The target is a C1q domain-containing protein from the mussel Mytilus, and the sequence used here may cover only one domain of it. The binding site spans several strands and their neighbouring loops.

Target sequence: MACFRFCVFLILYSVVWSENRRLLVNDVDYRFHQLELRMQEKDSQIQSLMETVNRLQKSVNSTSTPVGFCTTLSSHTTLGQLQIIDFDKTVTDTSHSYNNSTGVFTIPRTGLFQFSLTMFTPSGNLHAQIVKNQQIIGSNYGTSSGISATINTVVWCIQGDVVFVRHMKGQSQQIIHGSGYSTFSGFLIGQ

The starting design is a 91-residue minibinder: MSEEQIERLRKALSQDNGRVTIHLKSPAEEMSIQVNKYVQDDGSAKLVIILARKPKGGRRVSQSIELNAPPGTSADEMVIQVLRRVREALQ

Modelled complex:
Amino acid sequence: MACFRFCVFLILYSVVWSENRRLLVNDVDYRFHQLELRMQEKDSQIQSLMETVNRLQKSVNSTSTPVGFCTTLSSHTTLGQLQIIDFDKTVTDTSHSYNNSTGVFTIPRTGLFQFSLTMFTPSGNLHAQIVKNQQIIGSNYGTSSGISATINTVVWCIQGDVVFVRHMKGQSQQIIHGSGYSTFSGFLIGQ
Amino acid sequence: MSEEQIERLRKALSQDNGRVTIHLKSPAEEMSIQVNKYVQDDGSAKLVIILARKPKGGRRVSQSIELNAPPGTSADEMVIQVLRRVREALQ
Repeated sequence: MACFRFCVFLILYSVVWSENRRLLVNDVDYRFHQLELRMQEKDSQIQSLMETVNRLQKSVNSTSTPVGFCTTLSSHTTLGQLQIIDFDKTVTDTSHSYNNSTGVFTIPRTGLFQFSLTMFTPSGNLHAQIVKNQQIIGSNYGTSSGISATINTVVWCIQGDVVFVRHMKGQSQQIIHGSGYSTFSGFLIGQ
Repeated sequence: MSEEQIERLRKALSQDNGRVTIHLKSPAEEMSIQVNKYVQDDGSAKLVIILARKPKGGRRVSQSIELNAPPGTSADEMVIQVLRRVREALQ
């Protein structure tokens, strides 16, 4: 009688212990699954943040890189009708966008640009234009006898626009003073 | 101009804002023709042609040539007009 009761108790105790262990394992599995879901959410958030940081870094690098050029004329130059003034000596060209062979500045980044021109002639009238693509964005006029004529202009430019200084249509040949007296420059103000 | 150079020009003029530079060299001079295309809101195109020449032993001379194409002008038509205007400028 007493021995039979102990055996039944031990069997029932073993069954209850086995069920409690199964419930504990299931709870641990559920907690691991919930942790995996949280980790997946955090991994997704990390990846999104990394993409955002990468975009911001590229924006900062682009915005902080200066765009500016300054070119001068080394020798006296005779200008014909509609001739582009080729400023042959580069003082500064941070984006390598001024072509000394053509006299053309190619806009390297879209944004607001400032352009400046100073021209000096030892004789005759001087009349030039800054041109963006087909658009005159500034003109000057200098009378004879050692006059400097200037243009200062601010204009929105699109990447790939061409900007150059041109002698006026219908003008006779004109001499422009070299030796650094005639200068063409510009820079990106902002985007 | 070679067939390759003409095809490069045609390809650039087929694009909305195509750009191309073609270099030509002869015993008498070096030349470059830069063509820039700007499509307008009405579908027309404004072309800016930068023609640069350097005669042997001479000073480099550059000029701009403006050319406007109505909406619907084909790339082949633009090539013909560009070459015509460059030829006129060389006379």

All structures are computed, as is every verdict on whether binding rises, falls or holds; nothing is measured. Each mutant is made from, and compared with, the best design so far, called the parent.

## Mutant 1

What do V to F at position 48, L to Y at position 67 and N to E at position 68 do to the strength of the complex?

Prediction: They weaken it greatly. The mutant has no reliable docked structure. In the parent, binder V48 on strand 3 rests against target N133 and V162, while the binder's L67 backbone and N68, on strand 4, hydrogen-bond to target Q134. Phenylalanine may crowd valine's space, but the swaps cannot be judged separately.

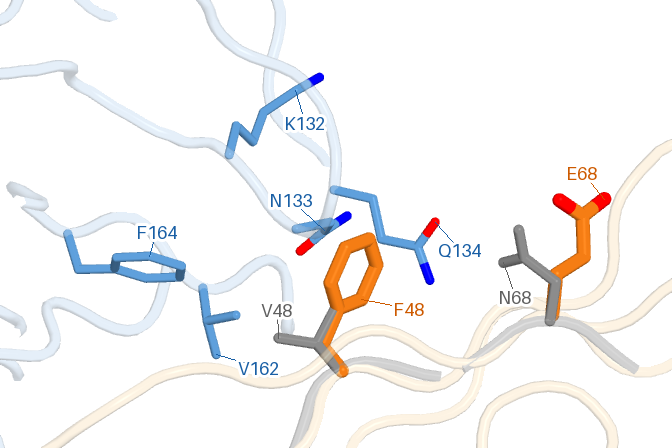
V to F at position 48 and N to E at position 68, overlaid on the parent's pose near target N133, Q134 and V162, with old side chains gray, new ones orange and target residues blue. These views use one predicted model apiece and draw its polar contacts as dashes; a bond that most other predictions lack is treated as absent in the text.

## Mutant 2

Does binding survive R to L at position 19 intact?

Prediction: No, it weakens sharply. Binder R19, on strand 1, only grazes target G160, yet with leucine no convincing complex emerges. So faint a contact does not explain the loss.

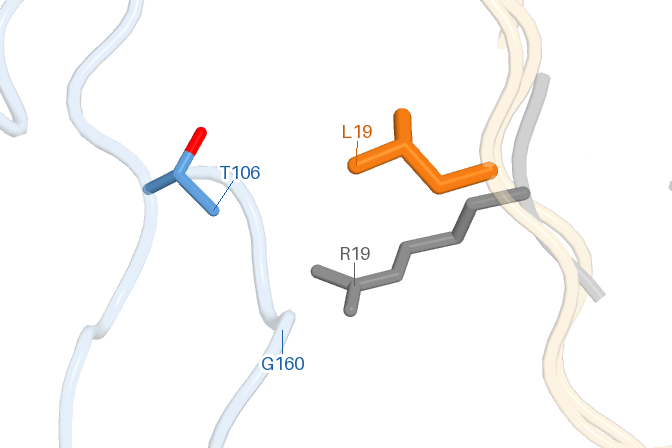
R to L at position 19, with target T106 and G160.

## Mutant 3

Do I to M at position 50, S to T at position 62 and S to N at position 64 help or hurt?

Prediction: They hurt badly, leaving the binder's placement uncertain. In the parent, binder I50 on strand 3 sits against target I84, T102, V104 and F164. On binder strand 4, S62 pairs backbones with target I84, and S64 touches target F164 and hydrogen-bonds to R166. Both serines grow, so crowding is plausible.

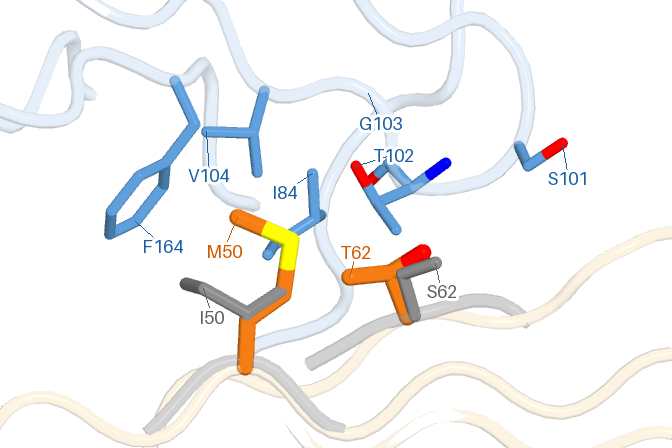
S to T at position 62 and I to M at position 50, overlaid on the parent's pose near target I84, T102, V104 and F164.

## Mutant 4

What are S to N at position 32, I to Q at position 50 and Q to N at position 63 likely to do to binding?

Prediction: Likely diminish it severely. No dependable arrangement is found. Binder S32 and Q63, on strands 2 and 4, hardly reach the target in the parent. Suspicion therefore falls on position 50, where a polar amide would face a largely hydrophobic patch, though that swap is not tested alone.

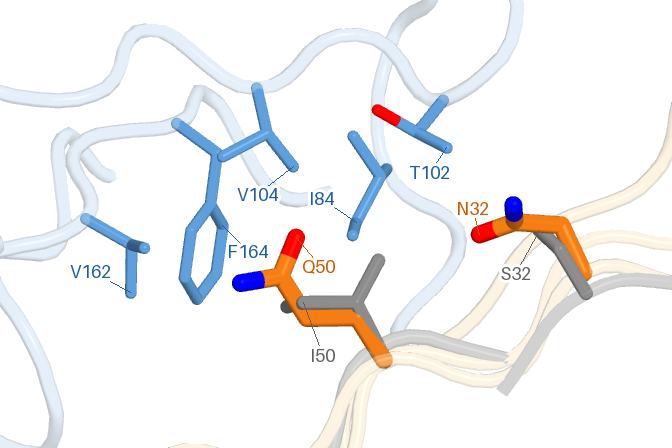
I to Q at position 50 and S to N at position 32, overlaid on the parent's pose near target I84, T102, V104 and F164.

## Mutant 5

Is the version with N to T at position 68 a better binder than the parent?

Prediction: No, it is a much poorer one, with no trustworthy fit to the target. Binder N68 hydrogen-bonds to target Q134 in the parent. Threonine is also polar, but shorter and branched, and may be unable to reproduce that bond.

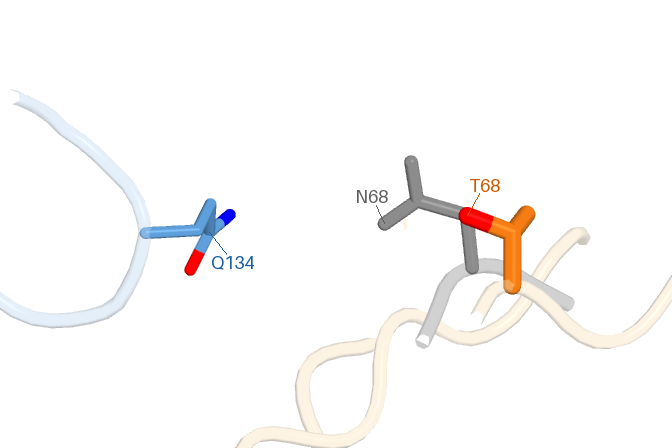
N to T at position 68, with target Q134.

## Mutant 6

If I introduce Y to G at position 38, R to Q at position 60 and Q to D at position 63, does binding go down?

Prediction: Yes, it drops steeply, and the docking becomes unreliable. The parent's Y38, on strand 2, lies against target N133, G160 and D161, hydrogen-bonding to N133 and the G160 backbone. Glycine has no side chain to do this. The other swaps may contribute, since binder loop residue R60 touches target S101.

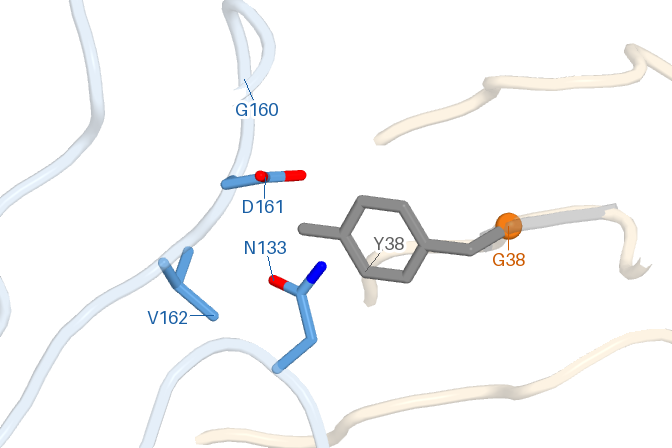
Y to G at position 38, overlaid on the parent's pose near target N133, G160, D161 and V162.

## Mutant 7

What do S to Q at position 32, Y to H at position 38 and E to Y at position 66 do to the strength of the complex?

Prediction: They weaken it. Binder Q32 gains a hydrogen bond to target N99, but the smaller H38 ring keeps only target N133. On binder strand 4, Y66 trades glutamate's salt bridge with target R166 for hydrogen bonds to R166 and the N133 backbone. Binder L47 and N68 lose their bonds to target Q134, and binder S64 its bond to R166. These losses apparently outweigh the gains.

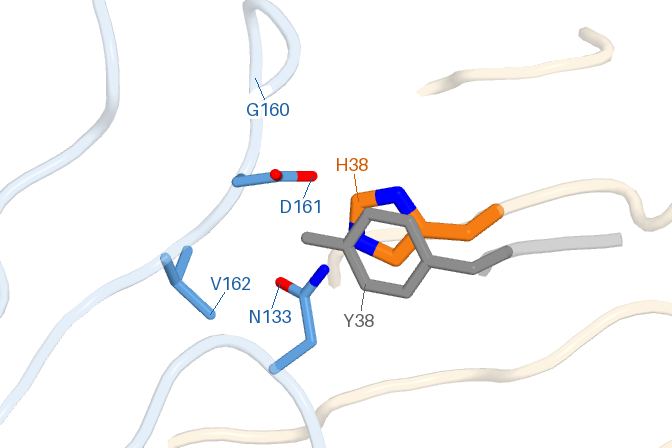
Y to H at position 38, with target N133, G160, D161 and V162.

## Mutant 8

Does binding survive K to Q at position 46 intact?

Prediction: Yes, and it improves. Both side chains lean on target Q134 from binder strand 3, so the contacts do not explain the gain. Shedding the positive charge may help. This mutant becomes the parent.

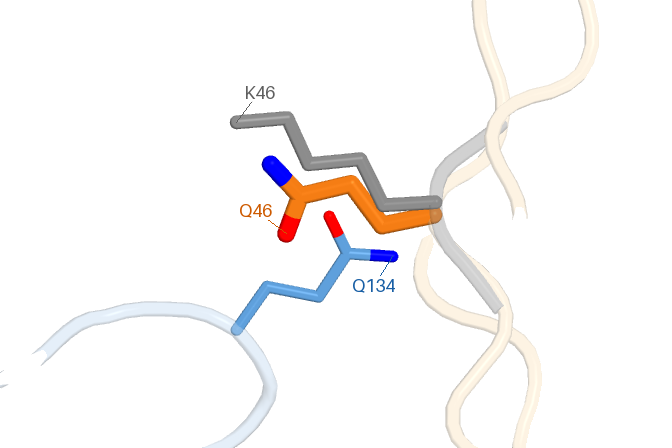
K to Q at position 46, with target Q134.

## Mutant 9

Do Y to R at position 38, Q to E at position 46 and V to F at position 61 help or hurt?

Prediction: Neither. Binder R38 leaves target N133 and G160, instead touching I158, hydrogen-bonding to the Q159 backbone and forming a salt bridge with D161. Binder N36 picks up a bond to the target's G160 backbone, and these gains may offset the losses. Binder E46 and F61 retain their respective target partners, Q134 and Q83. The parent stays.

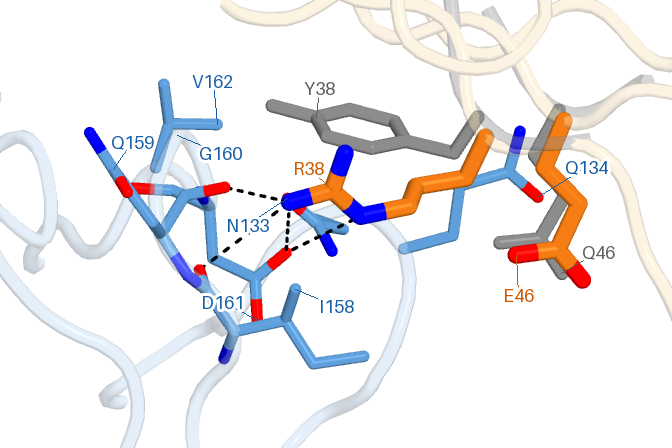
Y to R at position 38 and Q to E at position 46, with target N133, Q134, Q159 and D161.

## Mutant 10

What is L to A at position 47 likely to do to binding?

Prediction: Likely diminish it. This strand 3 residue bonds to target Q134 through its backbone, which alanine still does. However, binder Y38 stops nestling against target G160 and D161, although binder N36 gains a bond to the G160 backbone. Leucine may support the binder's own sheet, positioning its neighbours.

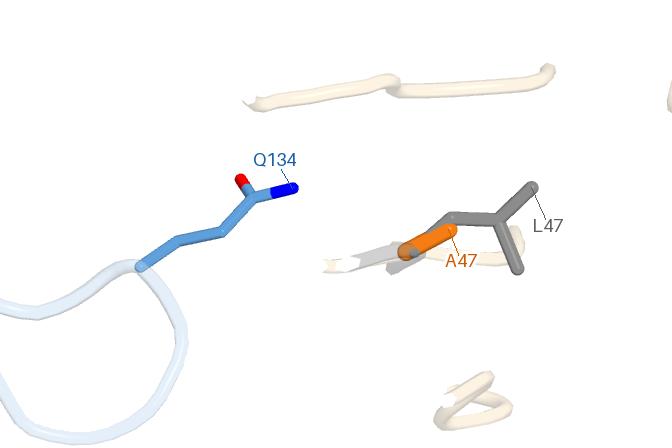
L to A at position 47, with target Q134.

## Mutant 11

Is the version with N to T at position 36, Q to L at position 46 and S to W at position 64 a better binder than the parent?

Prediction: No, it is far poorer, and no credible complex forms. In the parent, binder N36 on strand 2 just brushes target V162, and Q46 meets target Q134. Replacing the small S64 with tryptophan, beside target F164 and R166, could well cause a clash, though the blame may be shared.

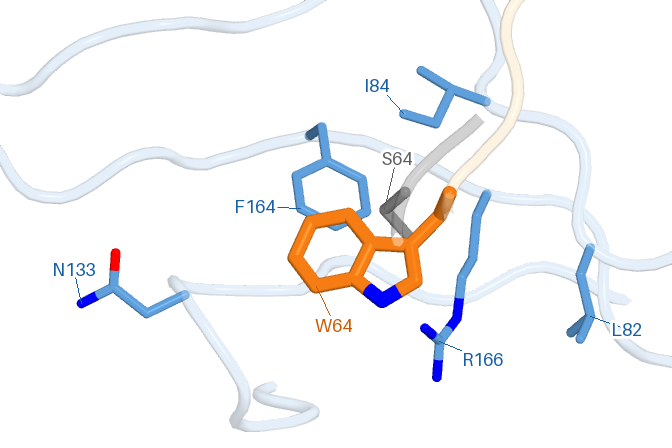
S to W at position 64, with target I84, F164 and R166.

## Mutant 12

If I introduce Q to M at position 5, Y to F at position 38 and Q to R at position 63, does binding go down?

Prediction: No, it goes up. Binder F38 gives up tyrosine's hydrogen bonds but still covers target N133, G160 and D161, and now reaches V162, suggesting that the hydroxyl is dispensable. Binder position 5, in helix 1, makes no lasting target contact, and position 63 still only skims target L82 and I84. No swap can take sole credit, and all three pass into the new parent.

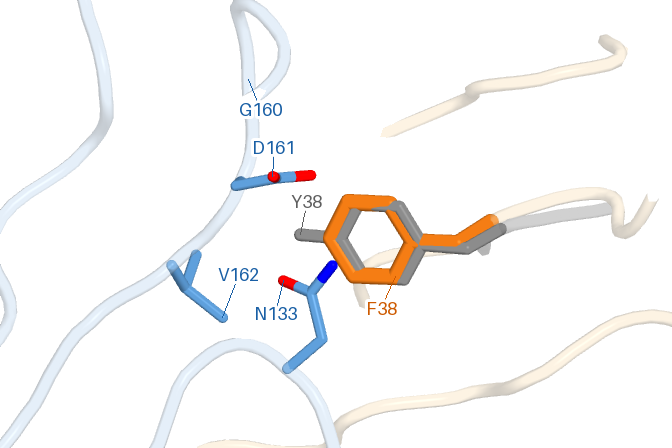
Y to F at position 38, with target N133, G160, D161 and V162.

## Mutant 13

What does R to Q at position 59 do to the strength of the complex?

Prediction: Nothing notable. This binder loop residue shifts from grazing target S75 and T77 to grazing T77 and T78. Its charge seems unimportant at this fringe, and the parent is kept.

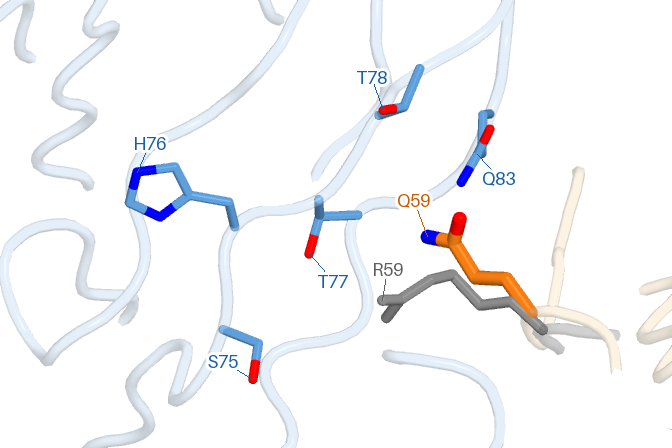
R to Q at position 59, with target S75, T77 and T78.

## Mutant 14

Does binding survive I to A at position 50 intact?

Prediction: No, it weakens. Alanine keeps target T102 but falls short of I84, V104 and F164. Binder Q34, N36 and V48 make new contacts with target T102, V162 and F164 respectively, but these seemingly cannot replace isoleucine's hydrophobic bulk.

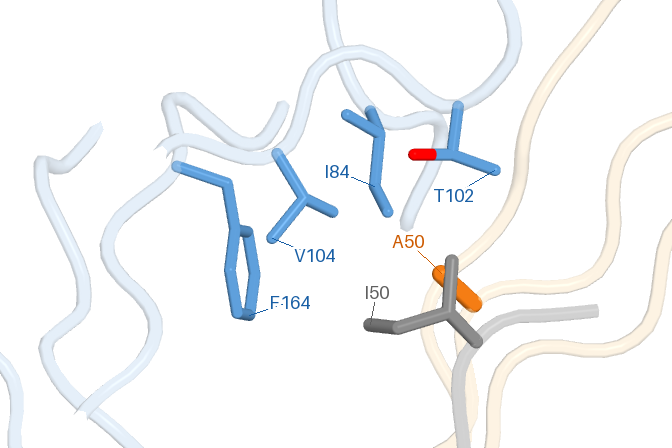
I to A at position 50, with target I84, T102, V104 and F164.

## Mutant 15

Do F to M at position 38, Q to K at position 46 and E to L at position 66 help or hurt?

Prediction: They hurt greatly, leaving no clear way for the binder to dock. The swaps remove the binder's ring beside target N133, restore the less favored lysine beside target Q134, and take away the acid that pairs with target R166. Each could contribute.

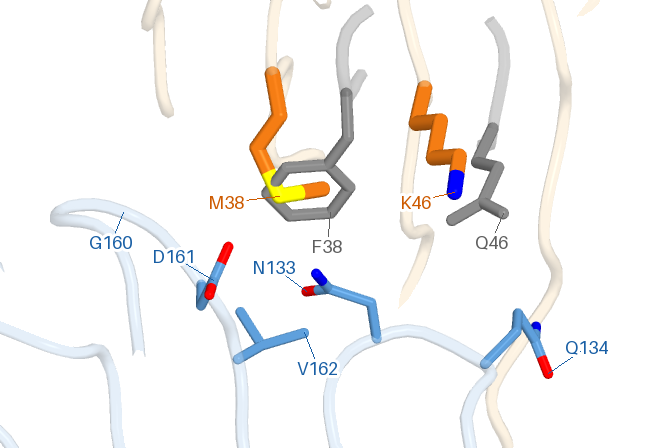
F to M at position 38 and Q to K at position 46, with target N133, Q134, G160 and V162.

## Mutant 16

What is Q to E at position 46 likely to do to binding?

Prediction: Likely nothing. Glutamate closely matches glutamine in shape and keeps the binder's contact with target Q134, so a negative charge appears tolerated. The parent is unchanged.

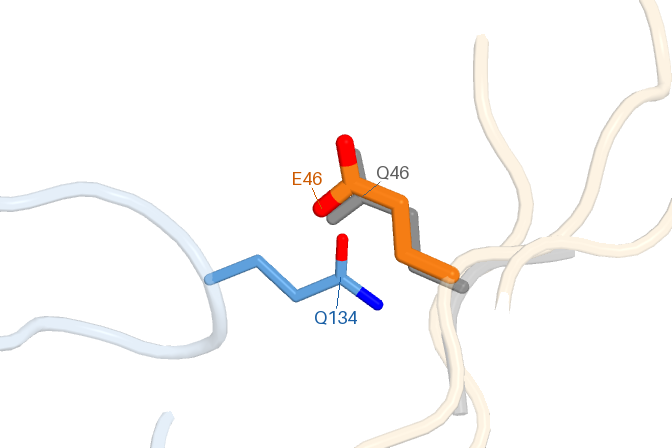
Q to E at position 46, with target Q134.

## What the target wants

The best design is mutant 12, which carries M5, F38, Q46 and R63. It has a confidently modelled interface and is predicted to bind far better than the start.

Final sequence: MSEEMIERLRKALSQDNGRVTIHLKSPAEEMSIQVNKFVQDDGSAQLVIILARKPKGGRRVSRSIELNAPPGTSADEMVIQVLRRVREALQ

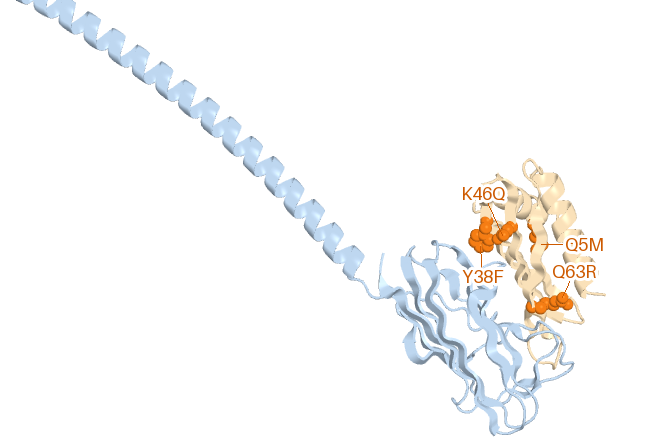
The final complex, with the target pale blue, the binder pale orange and side chains that differ from the start as orange spheres.

The predictions favor a binder sheet with a hydrophobic centre: isoleucine at position 50 against target I84, V104 and F164, with V48 beside target V162. Binder position 38 suits an aromatic ring over target N133 and G160 to V162, although arginine is tolerated in one combination.

Around that centre, the models favor polar partners. Target Q134 takes glutamine or glutamate at binder position 46, asparagine at 68, and backbone bonds from 47 and 67. Target R166 pairs with binder S64 and E66, while binder S62 pairs backbones with target I84.

The predictions argue against shrinking binder I50 or L47, threonine at 68, lysine at 46, and leucine in place of R19, which hydrogen-bonds to the target's G160 backbone in the final design. Enlarging binder residues 48, 62 or 64, or losing the acid at 66, also looks unfavorable, though that evidence comes only from combined swaps.